Q: The target is an ester cyclase from Defluviimonas, or perhaps one domain of it, and the binder is a minibinder of 66 residues.
Target sequence: MTDTQLTDLVARFETAVNGHDAALATDLFSPGFVDHAPWPGHTPDAAGFTAGLAEMTEAFPDFRVEVLQTVAQGNMVTWRFAVSGSQLGSFMGAPATGKTFNIEAVDILRIEDGRIAEHWGVMDSATMMEQLGL
Starting binder sequence: MSPLERFAARIIRANFAGLDREAYEAIEEYRRLIPSIKDPEEKRRAKEFLDENEERLRATLEWRRQ

Structure prediction before any mutation:
């Protein structure tokens, strides 16, 4: 990938997620997208991703990501990013607490024609749970 | 934090992290506490919480077996 293509991908990712915009989020993905780390309880495809994002947005209306670092080789992209939110809504059935989380995550992405074809990822869920009092 | 709240937190942690066996165990322990809840509204909310998290675990297990 060129530097311009990588910069564009990062911008599209942040815009879609930070805007909490299901249509823009769907546009991130290739038609055959496979998610190897889907949101818990959701399907491993674009529909599952957008449903999971909607769930996270309900729990954390200020849910936000910021890409901190990228590495690319060919059509493979890895990015380290910050994830934050305040539990102002119900989270997995737990009532709002107003508590805040701020953690880091890493995604590994395979890119096809400027869109995400595959996703692997991990997030520091243990720290997130501690910060939320869970 | 009440025992009910502690098991609820265990369920959320386990389900969110994809720890299916731990989620199942926490769900079963939470279920055992529900009959002892005296306040009808609290009992109803506990059942709703349990149902939501059981469905989440079931959905996760279903697609992983495909």
């Amino acid at each position: 990938m060129t530097d311009t293509q990588l910069t564009d991908l990062v911008a599209r990712f942040e815009t879609a997620v930070n805007g909490h915009d299901a249509a823009l989020a769907t546009d991130l993905f290739s038609p055959g997208f496979v998610d190897h780390a889907p949101w818990p309880g959701h399907t491993p495809d674009a529909a599952g991703f957008t449903a999971g994002l909607a769930e996270m947005t309900e729990a954390f209306p200020d849910f936000r990501v910021e890409v901190l670092q990228t590495v690319a080789q060919g059509n493979m992209v890895t990015w380290r990013f910050a994830v934050s939110g305040s539990q102002l809504g119900s989270f997995m059935g737990a009532p709002a607490t107003g508590k805040t989380f701020n953690i880091e995550a890493v995604d590994i992405l395979r890119i096809e024609d400027g869109r995400i074809a595959e996703h692997w990822g991990v997030m520091d869920s243990a720290t997130m749970m501690e910060q939320l009092g869970l | 934090m009440s025992p009910l709240e502690r098991f609820a937190a265990r369920i959320i942690r386990a389900n969110f992290a994809g720890l299916d066996r731990e989620a199942y165990e926490a769900i079963e322990e939470y279920r055992r506490l529900i009959p002892s809840i005296k306040d009808p509204e609290e009992k109803r909310r506990a059942k709703e919480f349990l149902d939501e998290n059981e469905e989440r675990l079931r959905a996760t297990l279903e697609w992983r077996r495909q």
Where on the target does this binder sit, and with what?

A: It covers a largely greasy surface. The target offers W39 to P44 in one loop, F91 to A94 in another, M123 on a strand, S125, M128 and M129 on a helix, and G133 and L134 near its end. E55 adds a negative charge. The binder uses two helices. Helix 1 brings A9, I12, R13 and F16; helix 3 brings F49, E52, N53, R56, A59, T60 and W63. Everything here, structures and binding outcomes alike, comes from a structure prediction model and not from measurement. The starting design is the first reference, and a mutation is carried forward only if its design becomes the new reference.

Q: Round 1 makes one mutation, A59→D, on helix 3. A59 packs on the target's G41. What does an acid do there?

A: It is predicted to be harmless, with no real change, so the reference stays. D59 still packs on G41. Probably this edge has room for a small polar side chain, since glycine offers little for alanine to grip in the first place.

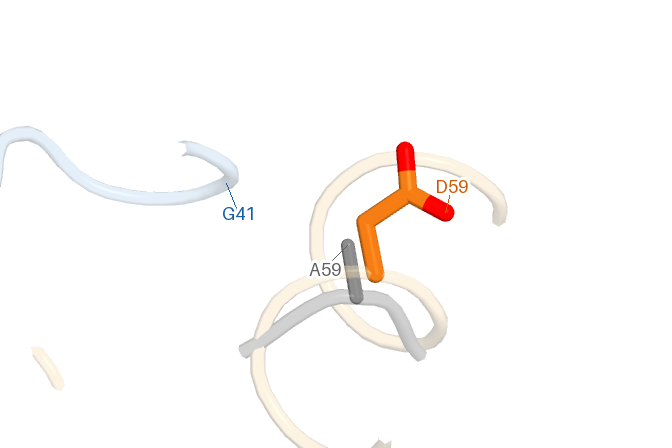
A59→D beside the target's G41, with the old side chain in gray, the new one in orange and the target in blue. The close-ups each come from a single predicted structure, whose polar contacts are dashed; the description keeps to bonds found in a majority of the models.

Q: Round 2 is F16→M on helix 1. F16 touches more of the target than any other binder residue: W39, P40, M56, F91, M92, M123, S125, M128 and M129. Can a flexible, unbranched side chain stand in for the ring?

A: Computed binding neither rises nor falls, and the reference is kept. M16 packs on W39, F91, M92 and M129, a shorter list. Methionine is still large and greasy, which likely explains why the pocket accepts it despite the lost contacts.

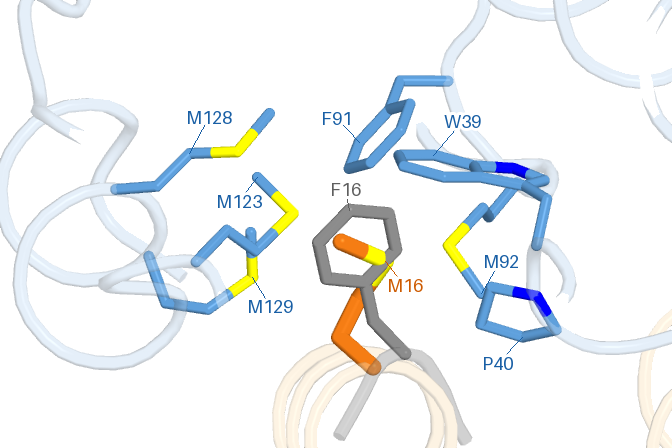
F16→M in the pocket formed by the target's W39, P40, F91, M92, M123, M128 and M129.

Q: Round 3 joins two helix 1 mutations, I12→V and F16→Y. In the reference, I12 packs on the target's F91, M92, A94 and L134, and F16 fills the pocket just described. What happens when one loses a carbon and the other gains a hydroxyl?

A: The pair is predicted to be strongly harmful, so neither mutation is carried forward. V12 keeps F91 and M92 but loses A94 and L134. Y16 loses W39 and M56, and the binder's R56 no longer packs on P40. A polar hydroxyl in a greasy pocket and a shorter side chain at 12 could both contribute; the round can't separate them.

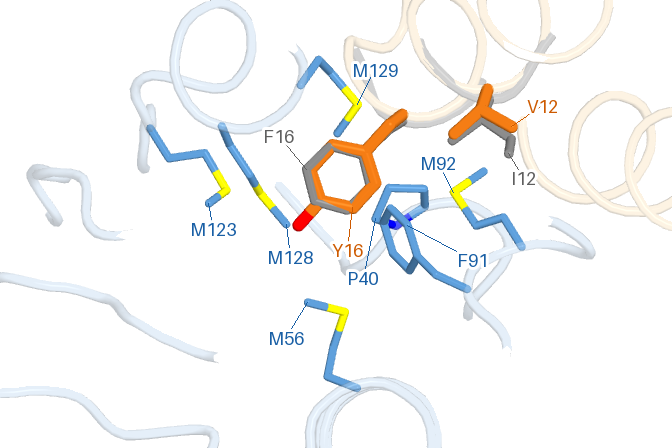
F16→Y and I12→V near the target's P40, M56, F91, M92, M123, M128 and M129.

Q: Round 4 changes both helices: A9→Y and N53→E. A9 packs on the target's L134, while the side chain of N53 hydrogen-bonds to the backbone of M92. What follows?

A: Together they are computed to be unfavorable, and the reference stands. Y9 still packs on L134, but E53 has lost its hydrogen bond and only grazes M92. Nearby, I12 gives up L134 and E52 gives up M92. The missing hydrogen bond is a plausible cause, though the bulky Y9 may share the blame.

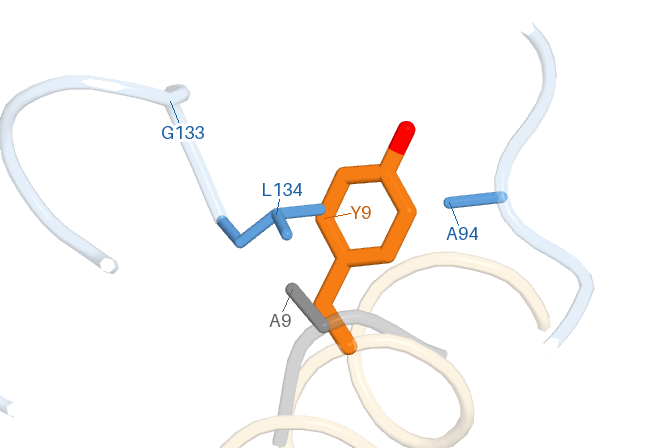
A9→Y near the target's A94, G133 and L134.

Q: Round 5 replaces two arginines, R13→V and R56→I. R13 packs on the target's M129 and L134. R56 does more: a salt bridge with E55, a hydrogen bond to the backbone of P40, and packing on P40, G41 and M92. How costly is it to lose both charges?

A: The double mutant is predicted to bind about as well as the reference, which stays in place. V13 keeps both of its neighbors, while I56 keeps only P40. Perhaps greasy packing offsets the lost charge contacts, but with two mutations at once, one could be masking harm from the other.

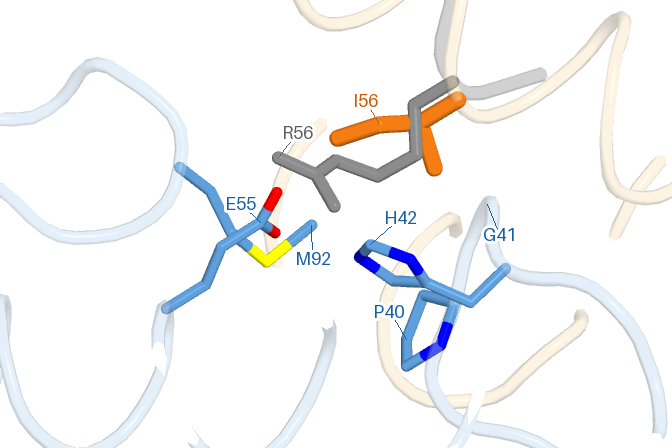
R56→I near the target's P40, G41, H42, E55 and M92.

Q: Round 6 tests position 56 alone, with R56→A. The same salt bridge, hydrogen bond and packing are at stake. Does a tiny side chain do?

A: This one is predicted to destabilize the complex, so R56 remains in the reference. A56 comes near G41 and little else. Alanine can replace neither the charge opposite E55 nor the arginine's bulk, and that is the likely reason. Round 5 warns against crediting the charge alone.

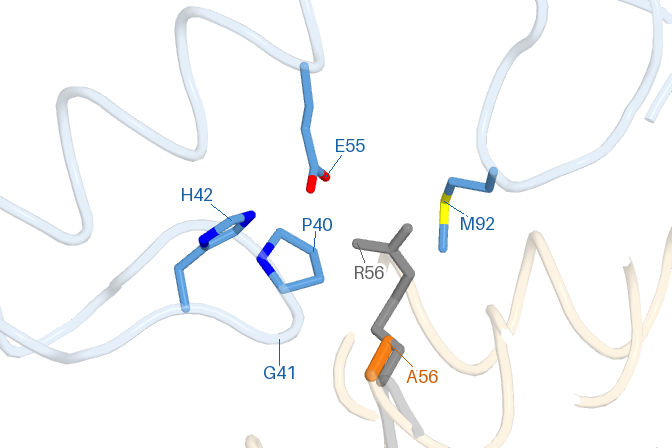
R56→A near the target's P40, G41, H42, E55 and M92.

Q: Round 7 is F49→Y on helix 3, which adds a single hydroxyl. F49 packs on the target's G93. Is the change as small as it looks?

A: No: computed binding goes down sharply, and the reference is unchanged. Y49 still packs on G93, yet its neighbors suffer. F16 and E52 both lose their packing on M92, and E52 also loses its hydrogen bond to the backbone of G93. The added polar group may disturb this tightly shared spot, though the contacts show only the losses and not their cause.

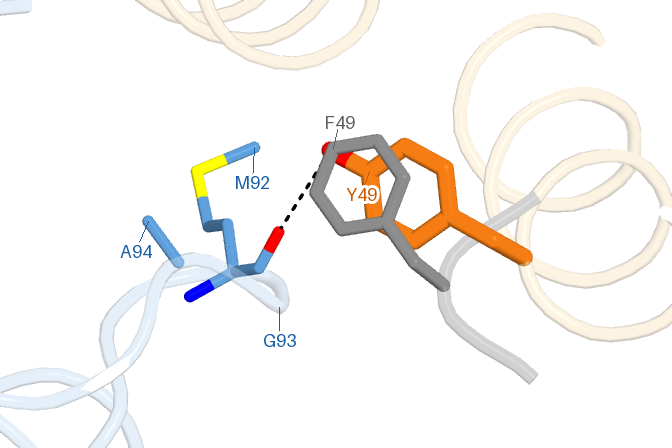
F49→Y near the target's M92, G93 and A94.

Q: Round 8 pairs F49→Y with E52→R. In the reference, E52 packs on the target's M92 and hydrogen-bonds to the backbone of G93, but it also sits close to E55, a like charge. Does swapping the acid for a base change the picture?

A: The pair is again predicted to bind far more weakly, and the reference holds. Y49 now hydrogen-bonds to the backbone of M92 and packs on G93, whereas R52 has no steady contact with the target. N53 loses its hydrogen bond to M92, and F16 loses S125 and M128; N15 gains packing on P40 and M92. F49→Y is already this harmful alone, so the round says little about E52→R except that it brings no evident rescue.

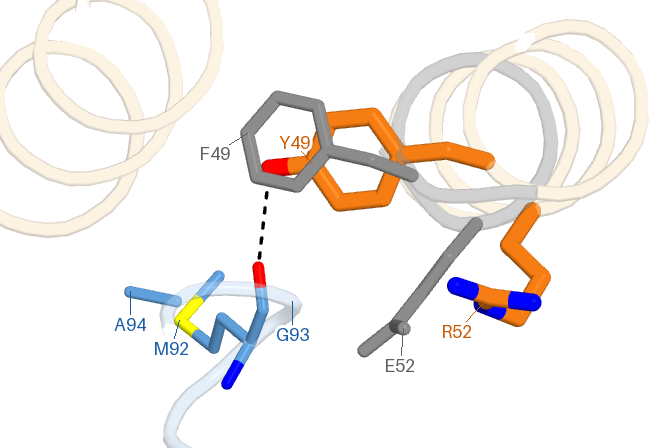
F49→Y and E52→R near the target's M92, G93 and A94.

Q: Round 9 is N53→D, a swap of nearly equal size. N53 hydrogen-bonds through its side chain to the backbone of the target's M92. Can the acid keep that role?

A: It is computed to be unfavorable, and N53 stays. D53 hardly meets M92, and E52 loses both its packing on M92 and its hydrogen bond to G93. The shape is similar but the amide is gone and a negative charge has arrived, so the chemistry of the amide probably matters here.

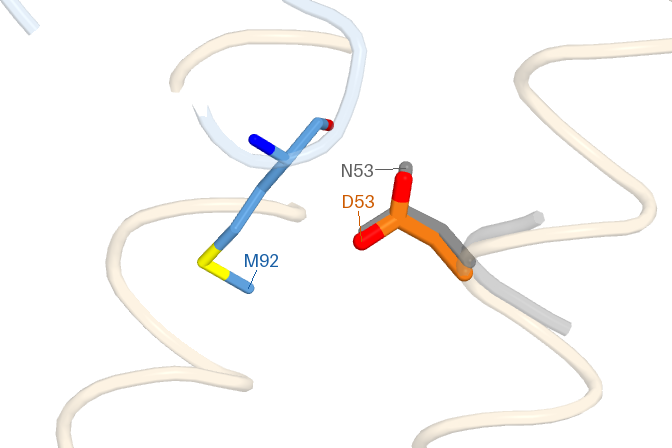
N53→D beside the target's M92.

Q: Round 10 returns to helix 1 with I12→E and F16→Y. I12 packs on the target's F91, M92, A94 and L134, and F16 fills the pocket from W39 to M129. What does a charge at 12 do?

A: The pair is predicted to be severely harmful, so the reference is retained. The model doesn't settle on a reliable placement, which means no new contacts can be read. A charged glutamate facing greasy residues is a likely contributor, but Y16 came with it and the effects can't be divided.

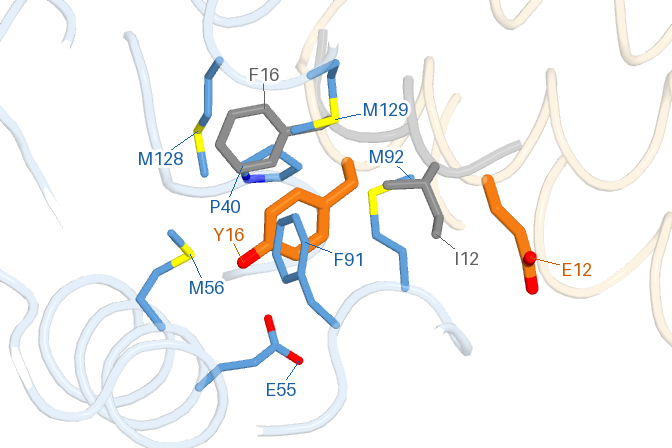
F16→Y and I12→E near the target's P40, E55, M56, F91, M92, M128 and M129.

Q: Round 11 combines A9→L with A59→G. A9 packs on the target's L134 and A59 on G41. One side chain grows while the other vanishes; what is the balance?

A: The combination is predicted to bind more weakly, and the reference doesn't change. L9 still packs on L134, G59 barely meets G41, and I12 loses F91. The larger L9 may push its neighbor I12 aside, but glycine can also loosen a helix, so the cause stays open.

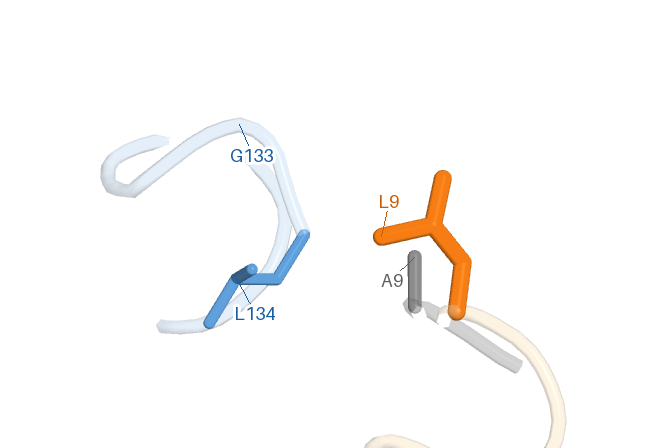
A9→L near the target's G133 and L134.

Q: Round 12 keeps A9→L but pairs it with R56→Y. A9 packs on the target's L134; R56 holds E55, P40, G41 and M92. Can an aromatic ring cover the arginine's ground?

A: Computed binding goes down by a wide margin, leaving the reference as it was. On paper the ring does cover it: Y56 packs on P40, G41, E55 and M92, and L9 packs on L134. What is missing is the positive charge facing E55 and the hydrogen bond to P40. That may matter, but the contacts alone don't explain so large a drop.

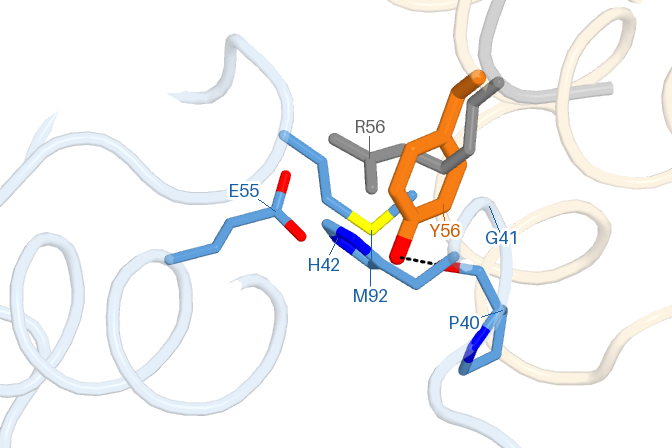
R56→Y near the target's P40, G41, H42, E55 and M92.

Q: Round 13 is I12→L with A17→H, both on helix 1. I12 packs on the target's F91, M92, A94 and L134, while A17 lies just within reach of S125. Leucine is as greasy as isoleucine, so is this pair gentle?

A: It is predicted to be strongly harmful, and both original residues stay. No dependable pose emerges, so there are no new contacts to compare. The bulkier, polar H17 may not fit where a small alanine sat, or position 12 may be particular about shape; the pair leaves both possible.

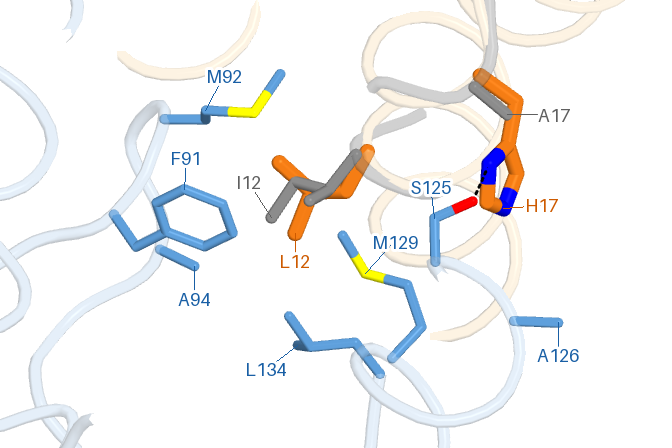
I12→L and A17→H near the target's F91, M92, A94, S125, A126, M129 and L134.

Q: Round 14 moves to the far end of helix 3 with W63→N. W63 packs on the target's P38 and P44 and hydrogen-bonds to the backbone of H42. What becomes of this corner without the big ring?

A: The mutation is predicted to be helpful, and the design carrying N63 becomes the new reference. N63 keeps the hydrogen bond to the backbone of H42 and the packing on P44, giving up only P38. A small polar side chain seems to suit this loop, perhaps because it keeps the hydrogen bond without a large exposed ring.

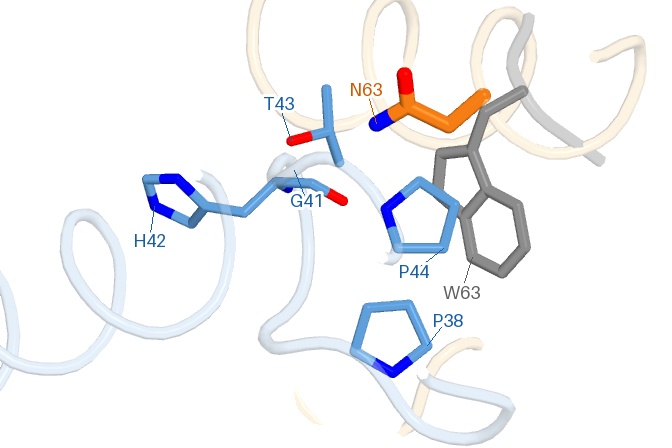
W63→N near the target's P38, G41, H42, T43 and P44.

Q: Round 15 starts from that new reference and makes A9→S and N63→E. A9 packs on the target's L134; N63 hydrogen-bonds to the backbone of H42 and packs on P44. Is any polar residue good enough at 63?

A: Apparently not in this pairing, which is predicted to destabilize the complex badly; the reference keeps A9 and N63. E63 packs on T43 and P44 but loses the hydrogen bond to H42, and S9 scarcely reaches L134. R56 also lets go of P40, and F16 of W39. The lost hydrogen bond probably hurts, with an unknown share due to S9.

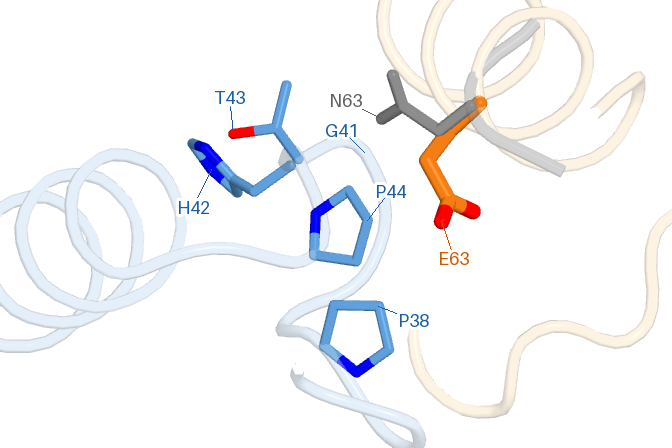
N63→E near the target's P38, G41, H42, T43 and P44.

Q: Round 16 is E62→A, next door on helix 3. E62 has no steady contact with the target. Does removing its charge matter?

A: It is computed to be neutral, and the reference stays. A62 touches nothing on the target either, which fits a position that points away from the interface.

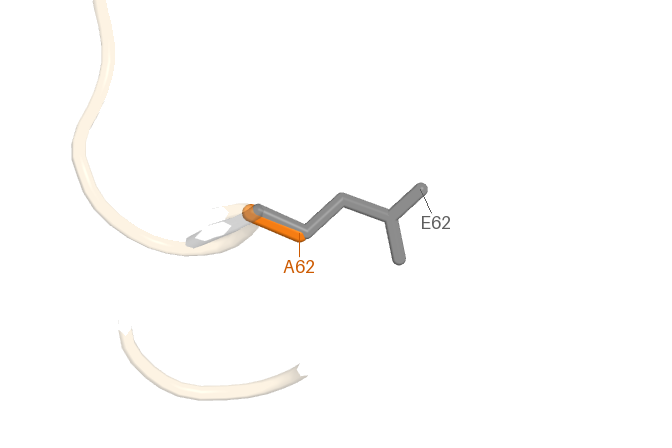
E62→A, with no target residue close enough to be drawn.

Q: Round 17 makes R13→F and R56→M. R13 packs on the target's M129 and L134. R56 keeps its salt bridge with E55, its hydrogen bond to the backbone of P40, and packing on P40 and M92. Can two greasy side chains take over?

A: The pair is predicted to be strongly harmful, and both arginines remain in the reference. The model offers no trustworthy pose, so new contacts can't be described. Losing the charge opposite E55 may contribute, as may the bulky ring at 13, but the two can't be told apart.

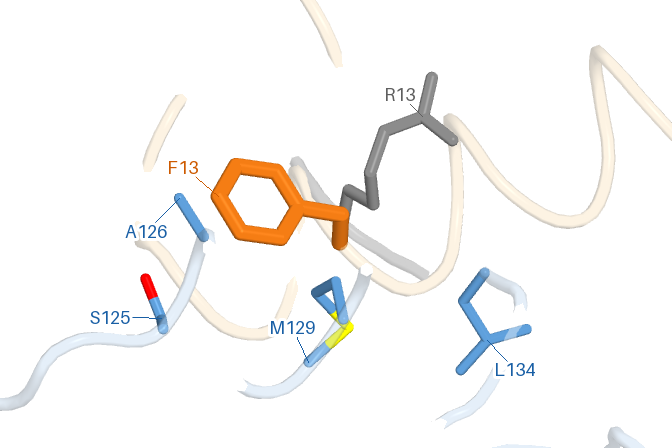
R13→F near the target's S125, A126, M129 and L134, with the variant laid onto the earlier design's pose.

Q: Round 18 joins N15→Q to F16→M on helix 1. N15 only brushes the target's P40 and M92, while F16 fills the pocket from W39 to M129. What does the pair do?

A: Together they are predicted to bind more tightly, so this design, with Q15, M16 and N63, becomes the reference. Q15 now packs on M92, and M16 packs on W39, F91, M92, M123, M128 and M129. The longer Q15 probably reaches M92 better. F16→M made no difference alone in round 2, but that was with W63 in place, so the gain belongs to the pair.

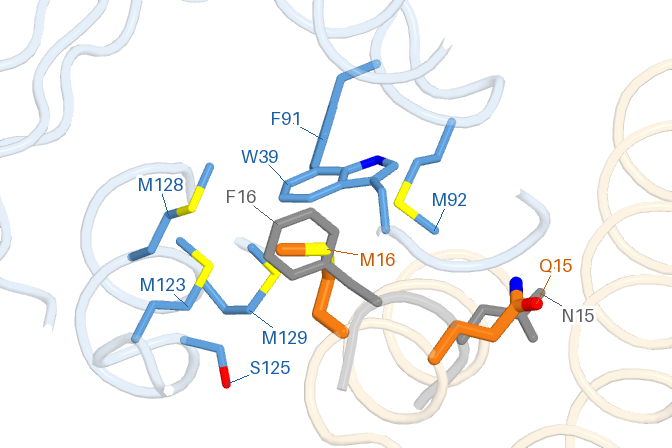
F16→M and N15→Q near the target's W39, F91, M92, M123, S125, M128 and M129.

Q: Round 19 tries M16→G and F49→I on that reference. M16 packs on the six pocket residues just named, and F49 on the target's G93. How much of this bulk is needed?

A: A great deal, it seems: the pair is predicted to be severely harmful, and the reference is unchanged. No reliable pose is found. Glycine leaves the pocket without a side chain to fill it, a likely cause, although F49→I may add to the damage.

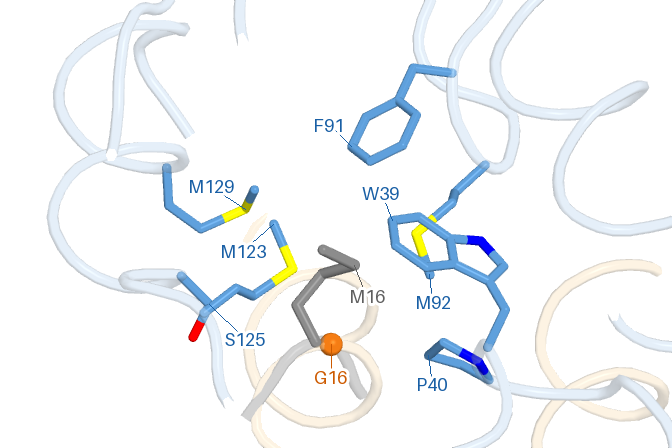
M16→G near the target's W39, P40, F91, M92, M123, S125 and M129, with the variant laid onto the earlier design's pose.

Q: Which design is best overall, then?

A: The one from round 18, which differs from the start by N15→Q, F16→M and W63→N and is predicted to bind more tightly than the starting design.
Final binder sequence: MSPLERFAARIIRAQMAGLDREAYEAIEEYRRLIPSIKDPEEKRRAKEFLDENEERLRATLENRRQ

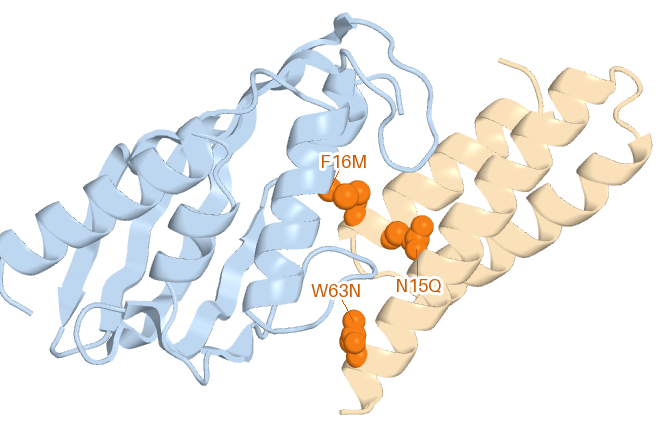
The whole final complex, with the target in pale blue, the binder in pale orange and the changed side chains as orange spheres.

Q: What does this target want from a binder?

A: The predictions favor a large, greasy, flexible side chain at 16, where the target's W39, F91, M92, M123, M128 and M129 form the pocket. Phenylalanine and methionine both serve; tyrosine and glycine appear only in failing pairs. Isoleucine is the safe choice at 12, since valine, leucine and glutamate all came in harmful pairs, though none was tried alone. At 49, phenylalanine is favored over tyrosine on direct evidence.

Near the target's M92 backbone, N53 should stay an amide, as aspartate alone is harmful. R56 suits E55 and P40: alanine is worse, and tyrosine and methionine fail in company, yet isoleucine was tolerated alongside R13→V, so arginine is preferred but not proven essential. At 63, the loop around H42 favors a small asparagine that can hydrogen-bond over tryptophan, and probably over glutamate. Glutamine at 15 is worth keeping together with M16.

Some positions ask for less. A59 accepts aspartate, and E62 can become alanine. Small A9 is a cautious default, because every change there came with a partner and none helped. Above all, the predictions advise against putting charge or an extra hydroxyl into the greasy center, and against trading away side chains that hydrogen-bond to the target's loops.